Mutations in a minibinder against a Polynucleobacter winged helix-turn-helix protein

The target was a winged helix-turn-helix domain-containing protein from Polynucleobacter.

Target sequence: MQSSLLNDAYLRFTQLLEALEASPSFPKLDHVEKKLLEFIVTHEKQGKPLLVGDVIYANDIGSPATLHRRIAYLEKQDLIRYGPDTDGRKKCIELTPKARDYWAKLSKCVIKAAGK

Starting minibinder sequence: MTVDEEIEEMSDEELKEYIEVFYNLLKFLKKRIEENGGSDRMEDAYILMKTIFMMLLERQAENQ

A model of the two together, with the target as the first chain:
Amino acid sequence: MQSSLLNDAYLRFTQLLEALEASPSFPKLDHVEKKLLEFIVTHEKQGKPLLVGDVIYANDIGSPATLHRRIAYLEKQDLIRYGPDTDGRKKCIELTPKARDYWAKLSKCVIKAAGK
Amino acid sequence: MTVDEEIEEMSDEELKEYIEVFYNLLKFLKKRIEENGGSDRMEDAYILMKTIFMMLLERQAENQ
Repeated sequence: MQSSLLNDAYLRFTQLLEALEASPSFPKLDHVEKKLLEFIVTHEKQGKPLLVGDVIYANDIGSPATLHRRIAYLEKQDLIRYGPDTDGRKKCIELTPKARDYWAKLSKCVIKAAGK
Repeated sequence: MTVDEEIEEMSDEELKEYIEVFYNLLKFLKKRIEENGGSDRMEDAYILMKTIFMMLLERQAENQ
């Protein structure tokens, strides 16, 4: 496949993304926060409960201190929530409807850019 | 509609076309990142596209 066609597809993606990010209601996340959210999305598709410790320690996204702060930020922004608390010992991370909408909009930009 | 739902609604022909495009896009982006150092935006795009590519492959495997 020609490199110019692939570069055009990437440029279409960036243009669609910029338009999406211009919306006041679209969540503004930095690189670390985006990586965390993607980690949570991919583990949700595996069907097992995702604990805070799994997010903090089962990846190389950042230091534990950084990731604790960014998980708290995601929760404050209503992008994640904690699932049913079993005696307050361990909490599962769940994606909110807001995070699912965020992911859907990003993914549509990619699919649209790739399709034409 | 979620990206999962869009992928499930794809025809077999559409699925094959998207898999080829995403494979080549990922290869293109990875080469650019390795050769020139990626920006945060380019790396974010790569990770997102890889996630979708894996979903497309899972959908194709279900047709088997």

All structures and binding effects described here were computed, and only experiments could confirm them.

The first mutant, Val3Ile, scored above the starting binder and became the working design. In the binder's first helix, both side chains lay against target Ser107 and Ile111. With the partners unchanged, isoleucine's extra carbon may simply have filled the space better.

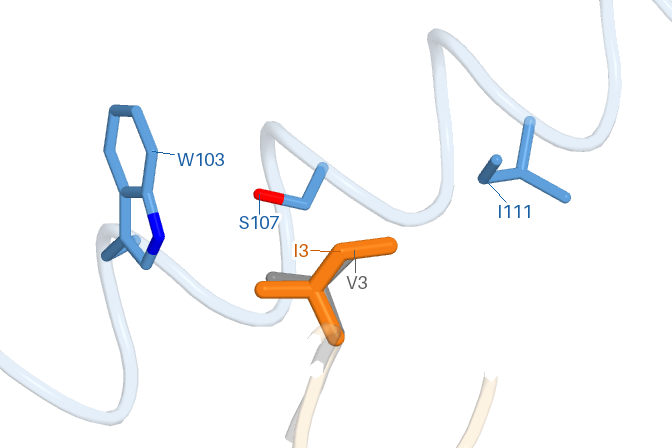
Val3Ile beside target Trp103, Ser107 and Ile111, with the old side chain gray, the new one orange and target residues blue. Here and below, any dashes link polar atoms that lie close in one sampled model; the text counts only contacts that most of the models share.

Leu25Tyr, in the second helix, made the modelled interaction much weaker and was discarded. Leucine had touched target Leu6, whereas the tyrosine mutant could not be placed reliably, leaving no contacts to explain the loss.

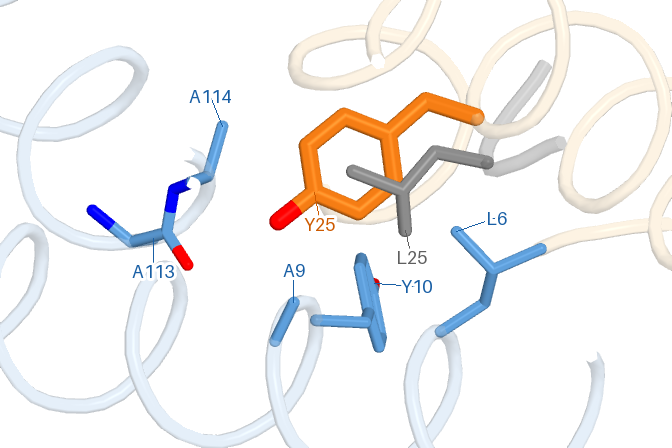
Leu25Tyr with target Leu6, Ala9 and Tyr10.

Met1His and Leu48Tyr together scored level with the working design, and neither was kept. Binder residue 1 only grazed the target in either form. In the third helix, Tyr48 retained leucine's contacts with target Phe13, Trp103 and Leu106, lost Val110 and formed a hydrogen bond to Tyr102, without net benefit to the pair.

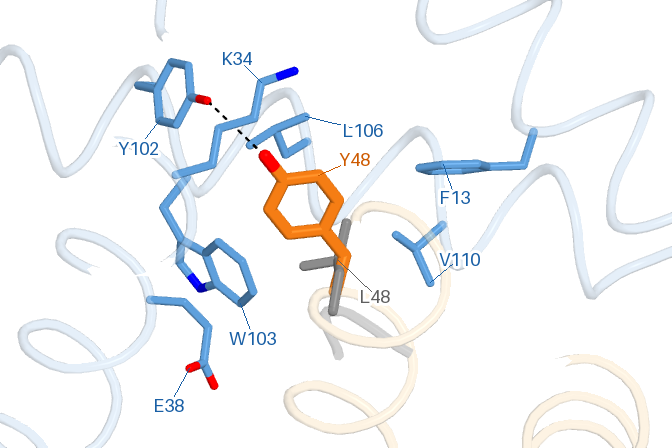
Leu48Tyr with target Phe13, Tyr102, Trp103 and Leu106.

Ile3Phe outperformed the working design in silico and was adopted. The residue left target Ile111 to lie against Trp103, Ala104 and Ser107, and its backbone hydrogen-bonded to that of target Arg100. Binder Asp4 switched its salt bridge from target Lys45 to Arg100, which binder Thr2 also touched. The gain plausibly came from this reseating of the binder's amino terminus as well as from the ring.

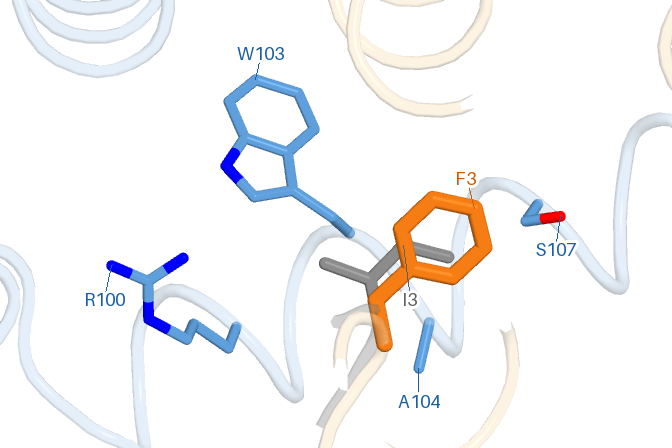
Ile3Phe with target Arg100, Trp103, Ala104 and Ser107, the old binder superimposed on the new pose.

With Leu48Gln the modelled interaction became stronger, and the mutation was carried forward. Glutamine stayed against target Lys34 and Leu106, gave up Trp103 and replaced simple contact with Tyr102 by a hydrogen bond. Binder Arg41 also gained a salt bridge to target Glu21. Since tyrosine at position 48 had bonded to the same partner without evident gain, glutamine's slimmer, flexible shape may have mattered too.

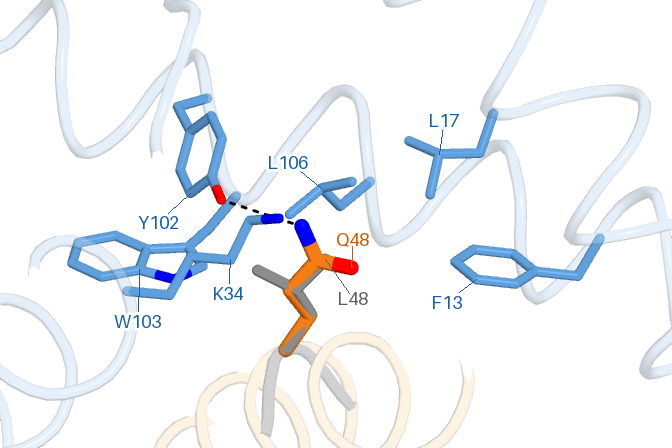
Leu48Gln with target Lys34, Tyr102, Trp103 and Leu106.

Leu25Phe left predicted binding essentially unchanged, so leucine stayed. The ring exchanged target Leu6 for Ala9, Tyr10 and Val110, while binder Ala45 lost touch with target Phe13. An aromatic ring evidently could fit, suggesting that tyrosine's earlier difficulty lay in its hydroxyl, although the surrounding design had since changed.

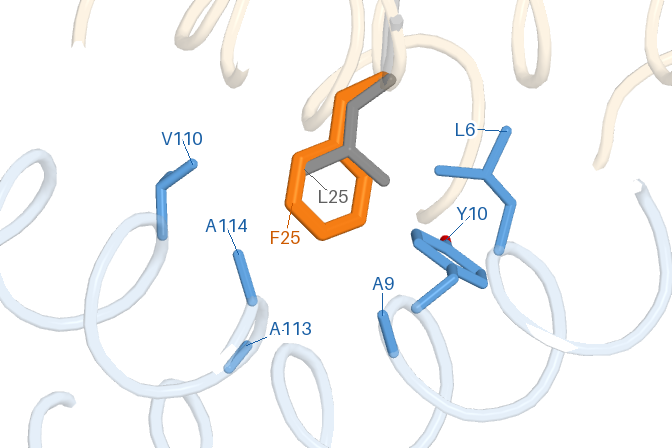
Leu25Phe with target Leu6, Ala9, Tyr10 and Val110.

The mutant combining Phe22Asn and Ile47Leu scored far below the working design and was dropped. In the second helix, Phe22 had covered target Ser107, Val110 and Ile111, but asparagine scarcely reached Val110. Binder Leu47 kept isoleucine's contacts with target Lys35 and Glu38 and lost Lys34. Removing a ring from a hydrophobic patch seemed the likelier cause, but the mutations were not tested separately.

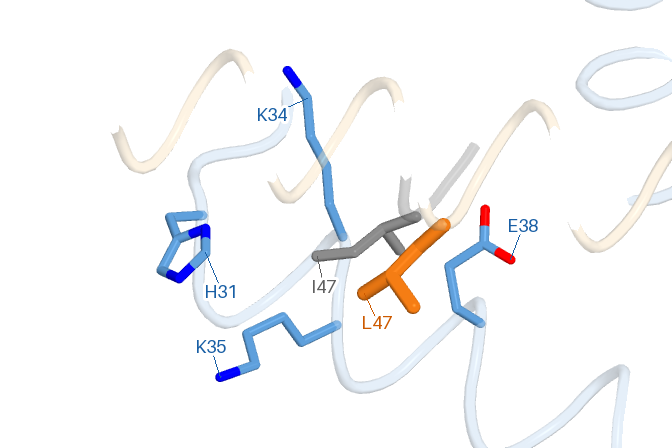
Ile47Leu with target Lys34, Lys35 and Glu38.

Tyr18Trp with Gln48Thr was much less likely to bind, by the model, and was set aside. Either ring at binder position 18 rested on target Ile111. Threonine touched target Trp103 and Leu106 but lacked the hydrogen bond to Tyr102, perhaps being too short, and the distant backbone bond to target Arg100 also disappeared. Neither mutation could be blamed alone.

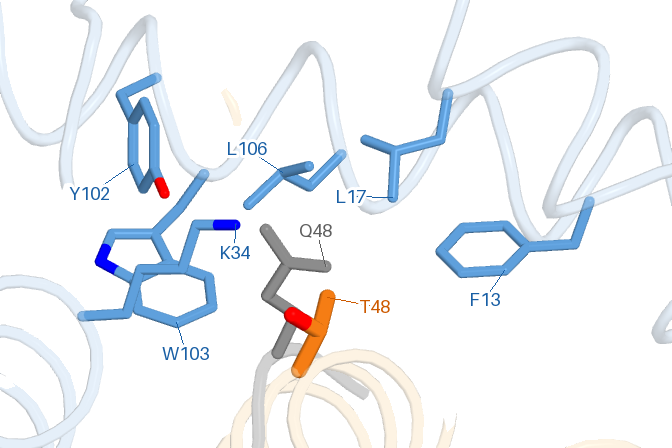
Gln48Thr with target Tyr102, Trp103 and Leu106.

Phe3Ile with Ala45His scored above the working design and replaced it. Ile3 preserved the backbone bond to target Arg100 and nestled against that residue, Trp103 and Ala104. In the third helix, His45 kept alanine's contact with target Phe13 and reached Tyr10, both touching it and hydrogen-bonding to it. A polar ring may suit these aromatic neighbors, though its contribution was not isolated.

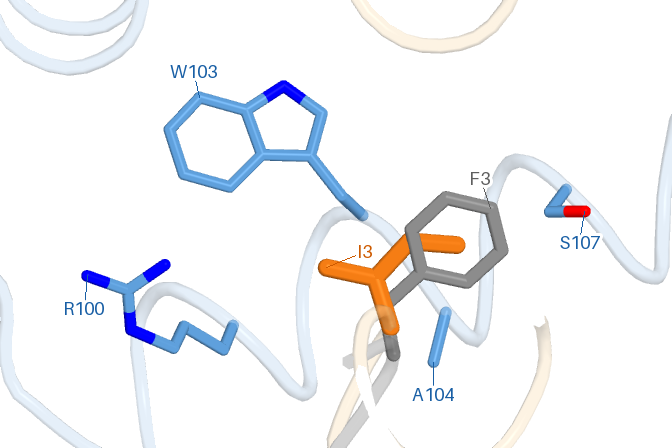
Phe3Ile with target Arg100, Trp103, Ala104 and Ser107.

Phe28Trp greatly underperformed in silico and was rejected. Like phenylalanine, this second-helix tryptophan met target Leu6, Asn7 and Tyr10, and it added a hydrogen bond to Ser3, so local contacts did not explain the result. Farther away, binder Ile3 lost its hold on target Arg100, hinting that the larger ring shifted the whole binder.

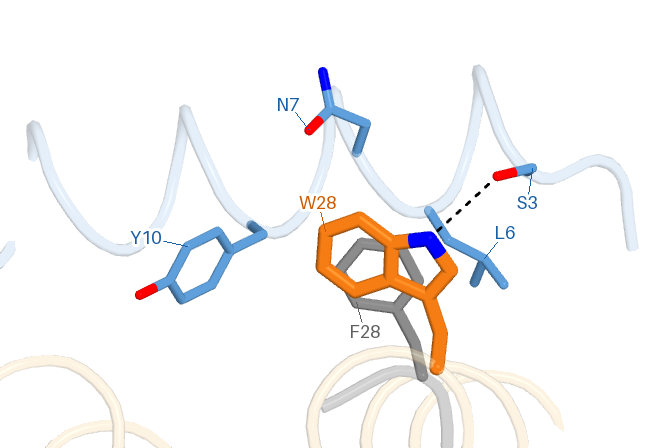
Phe28Trp with target Ser3, Leu6, Asn7 and Tyr10.

After Ile52Ala the modelled interaction was far weaker, and isoleucine was retained. From the third helix it had spanned target Trp103, Leu106 and Ser107, whereas alanine reached only Trp103. The truncation probably left a gap in the hydrophobic packing, and the backbone bond to target Arg100 was lost as well.

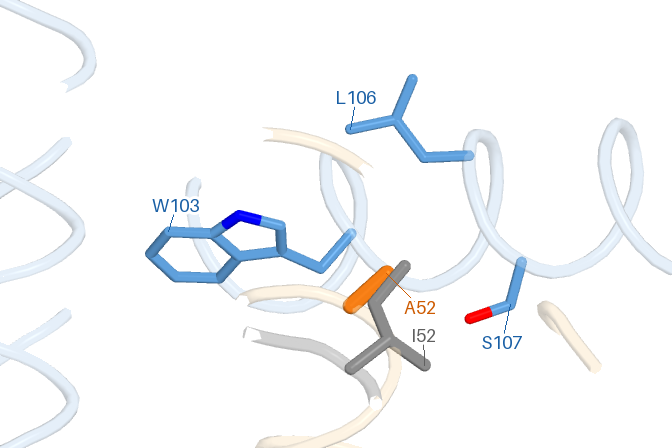
Ile52Ala with target Trp103, Leu106 and Ser107.

Val21Leu plus Asp44Leu performed about as well as the working design in silico and was not taken up. Binder residue 21 kept target Ala114 and traded Lys116 for Val110. Binder Leu44 still lay against target His31 and Lys34, without aspartate's hydrogen bond and salt bridge. Either those polar bonds contributed little, or other changes made up for them.

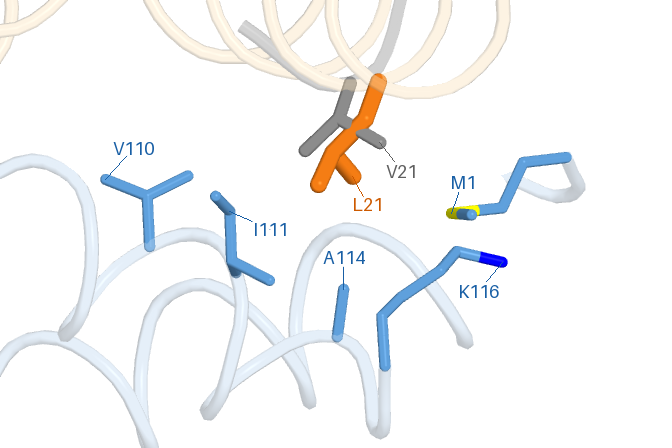
Val21Leu with target Val110, Ala114 and Lys116.

Phe22Arg and Glu58Asp together scored far below the working design, which stayed as it was. Arginine kept the contact with target Val110 and hydrogen-bonded to Ser107, but brought a charge onto a largely nonpolar surface. The shorter acid at binder position 58 lost the salt bridge to target Lys45, and the binder's amino terminus lost contacts too. Either mutation could have been responsible.

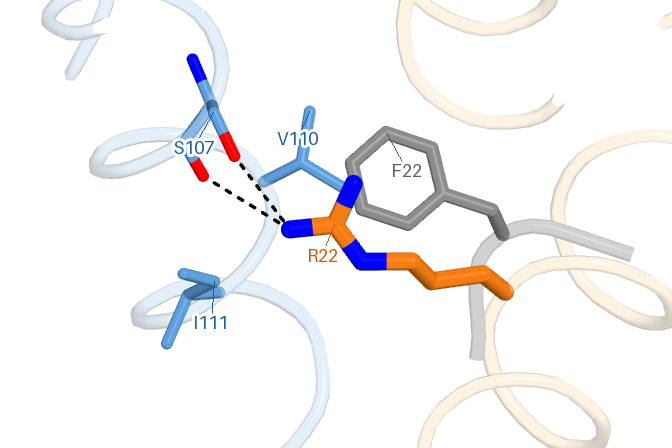
Phe22Arg with target Ser107, Val110 and Ile111.

By the model, Ile3Asp made binding much less likely, and it was discarded. Aspartate gave up the backbone bond and the site formed by target Arg100, Trp103 and Ala104. It paired instead with target Lys108, close to the similarly charged Asp101. The new salt bridge apparently could not repay the lost packing and the repulsion.

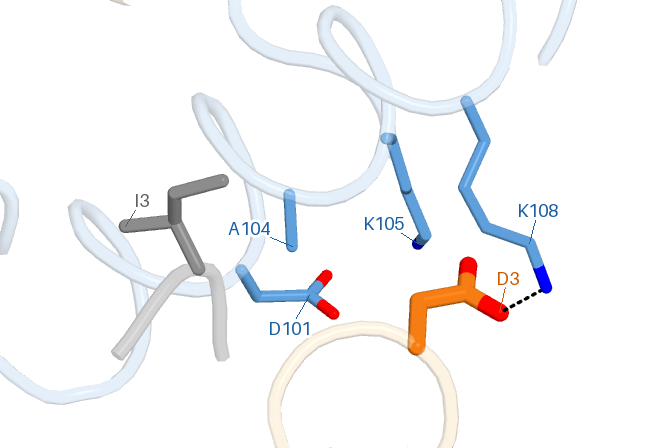
Ile3Asp with target Asp101, Ala104 and Lys108, the old binder superimposed on the new pose.

Combining Val21Asp with Arg41His sharply weakened the modelled interaction, and neither was retained. Valine had rested against target Ala114 and Lys116, and arginine had formed a salt bridge with target Glu21. Neither replacement made a lasting contact. Removing arginine's charge from near target Lys34 seemingly did not offset these losses, whose separate costs remained unknown.

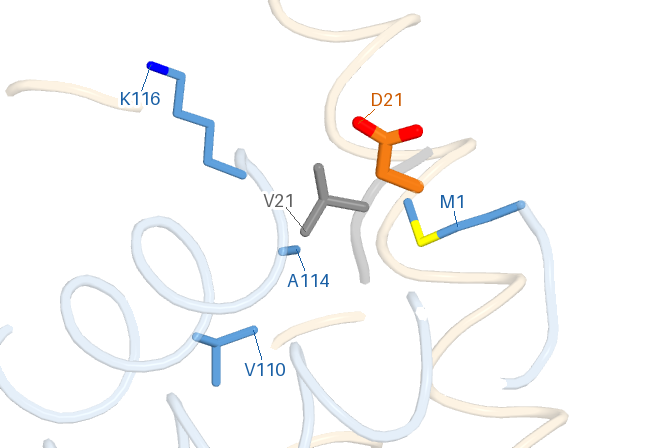
Val21Asp with target Val110, Ala114 and Lys116.

Ile3Tyr underperformed the working design by a wide margin in silico and was dropped. Tyrosine reached target Val41, Leu95, Arg100 and Trp103 and hydrogen-bonded to Glu44 and Arg100. However, the bond between the two backbones vanished, as did the salt bridge from binder Asp4 to target Arg100. Because phenylalanine had been favorable here, the hydroxyl may have drawn the terminus into a poorer arrangement.

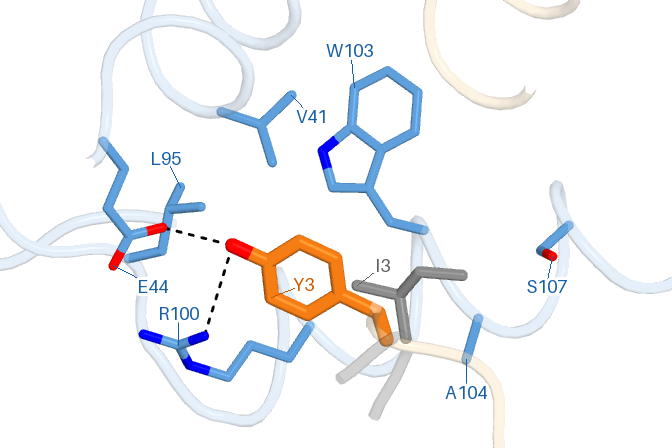
Ile3Tyr with target Val41, Glu44, Leu95, Arg100 and Trp103.

Asn24Tyr scored about the same as the working design and was not kept. Both side chains touched target Leu6 from the second helix, and the ring found no additional partner.

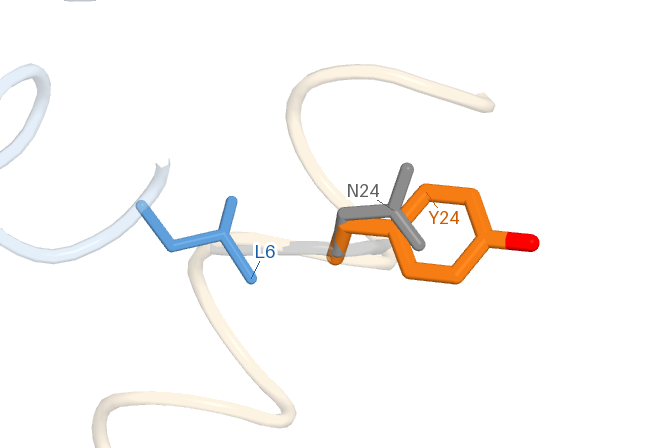
Asn24Tyr with target Leu6.

Leu25Glu gave a much weaker modelled interaction and was rejected. Glutamate kept the contact with target Leu6 and added Ala9, while the binder's amino terminus lost contacts with target Pro97 and Arg100. Burying an unpaired charge was probably costly, consistent with a position that accepted leucine and phenylalanine but disfavored tyrosine.

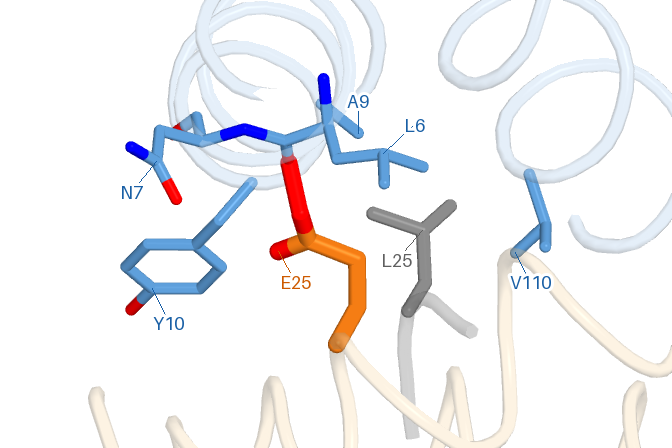
Leu25Glu with target Leu6, Ala9 and Tyr10.

The reversion Gln48Leu scored below the working design, so glutamine remained. Leucine touched target Lys34, Tyr102, Trp103 and Leu106 but could not hydrogen-bond to Tyr102. The exchange thus favored glutamine in both directions, suggesting that a well-placed amide was worth more here than broader nonpolar contact.

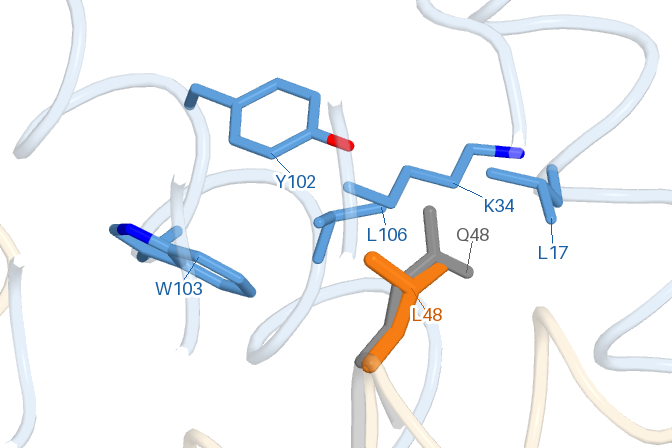
Gln48Leu with target Lys34, Tyr102, Trp103 and Leu106.

The best design overall carried Val3Ile, Ala45His and Leu48Gln. It scored far above the starting binder, and its interface was predicted with confidence.

Final sequence: MTIDEEIEEMSDEELKEYIEVFYNLLKFLKKRIEENGGSDRMEDHYIQMKTIFMMLLERQAENQ

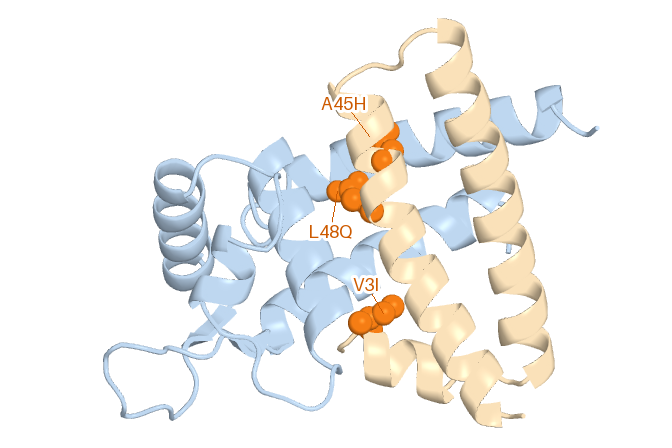
The final complex, with the target pale blue, the binder pale orange and the side chains changed by Val3Ile, Ala45His and Leu48Gln as orange spheres.

Taken together, the predictions favored a binder with isoleucine or phenylalanine at position 3, seated against target Trp103 and Ala104, with its backbone and the neighboring Asp4 bonded to target Arg100. That backbone bond disappeared in many of the poorest mutants, even those altered far away. The favored hydrophobic face of the binder placed Phe22 on target Val110, leucine or phenylalanine at position 25 against the target's amino-terminal helix, Phe28 on target Leu6 and Tyr10, and Ile52 on target Trp103 and Leu106.

Polar side chains were favored where they had specific partners, most clearly Gln48 with target Tyr102. Binder His45 with target Tyr10, Arg41 with target Glu21 and Glu58 with target Lys45 fitted the same pattern, although their support, like that for Phe22, came only from double mutants. The predictions argued against tyrosine or an acidic residue at binder positions 3 and 25, tryptophan at 28, alanine at 52 and, less certainly, a polar or charged residue at 22.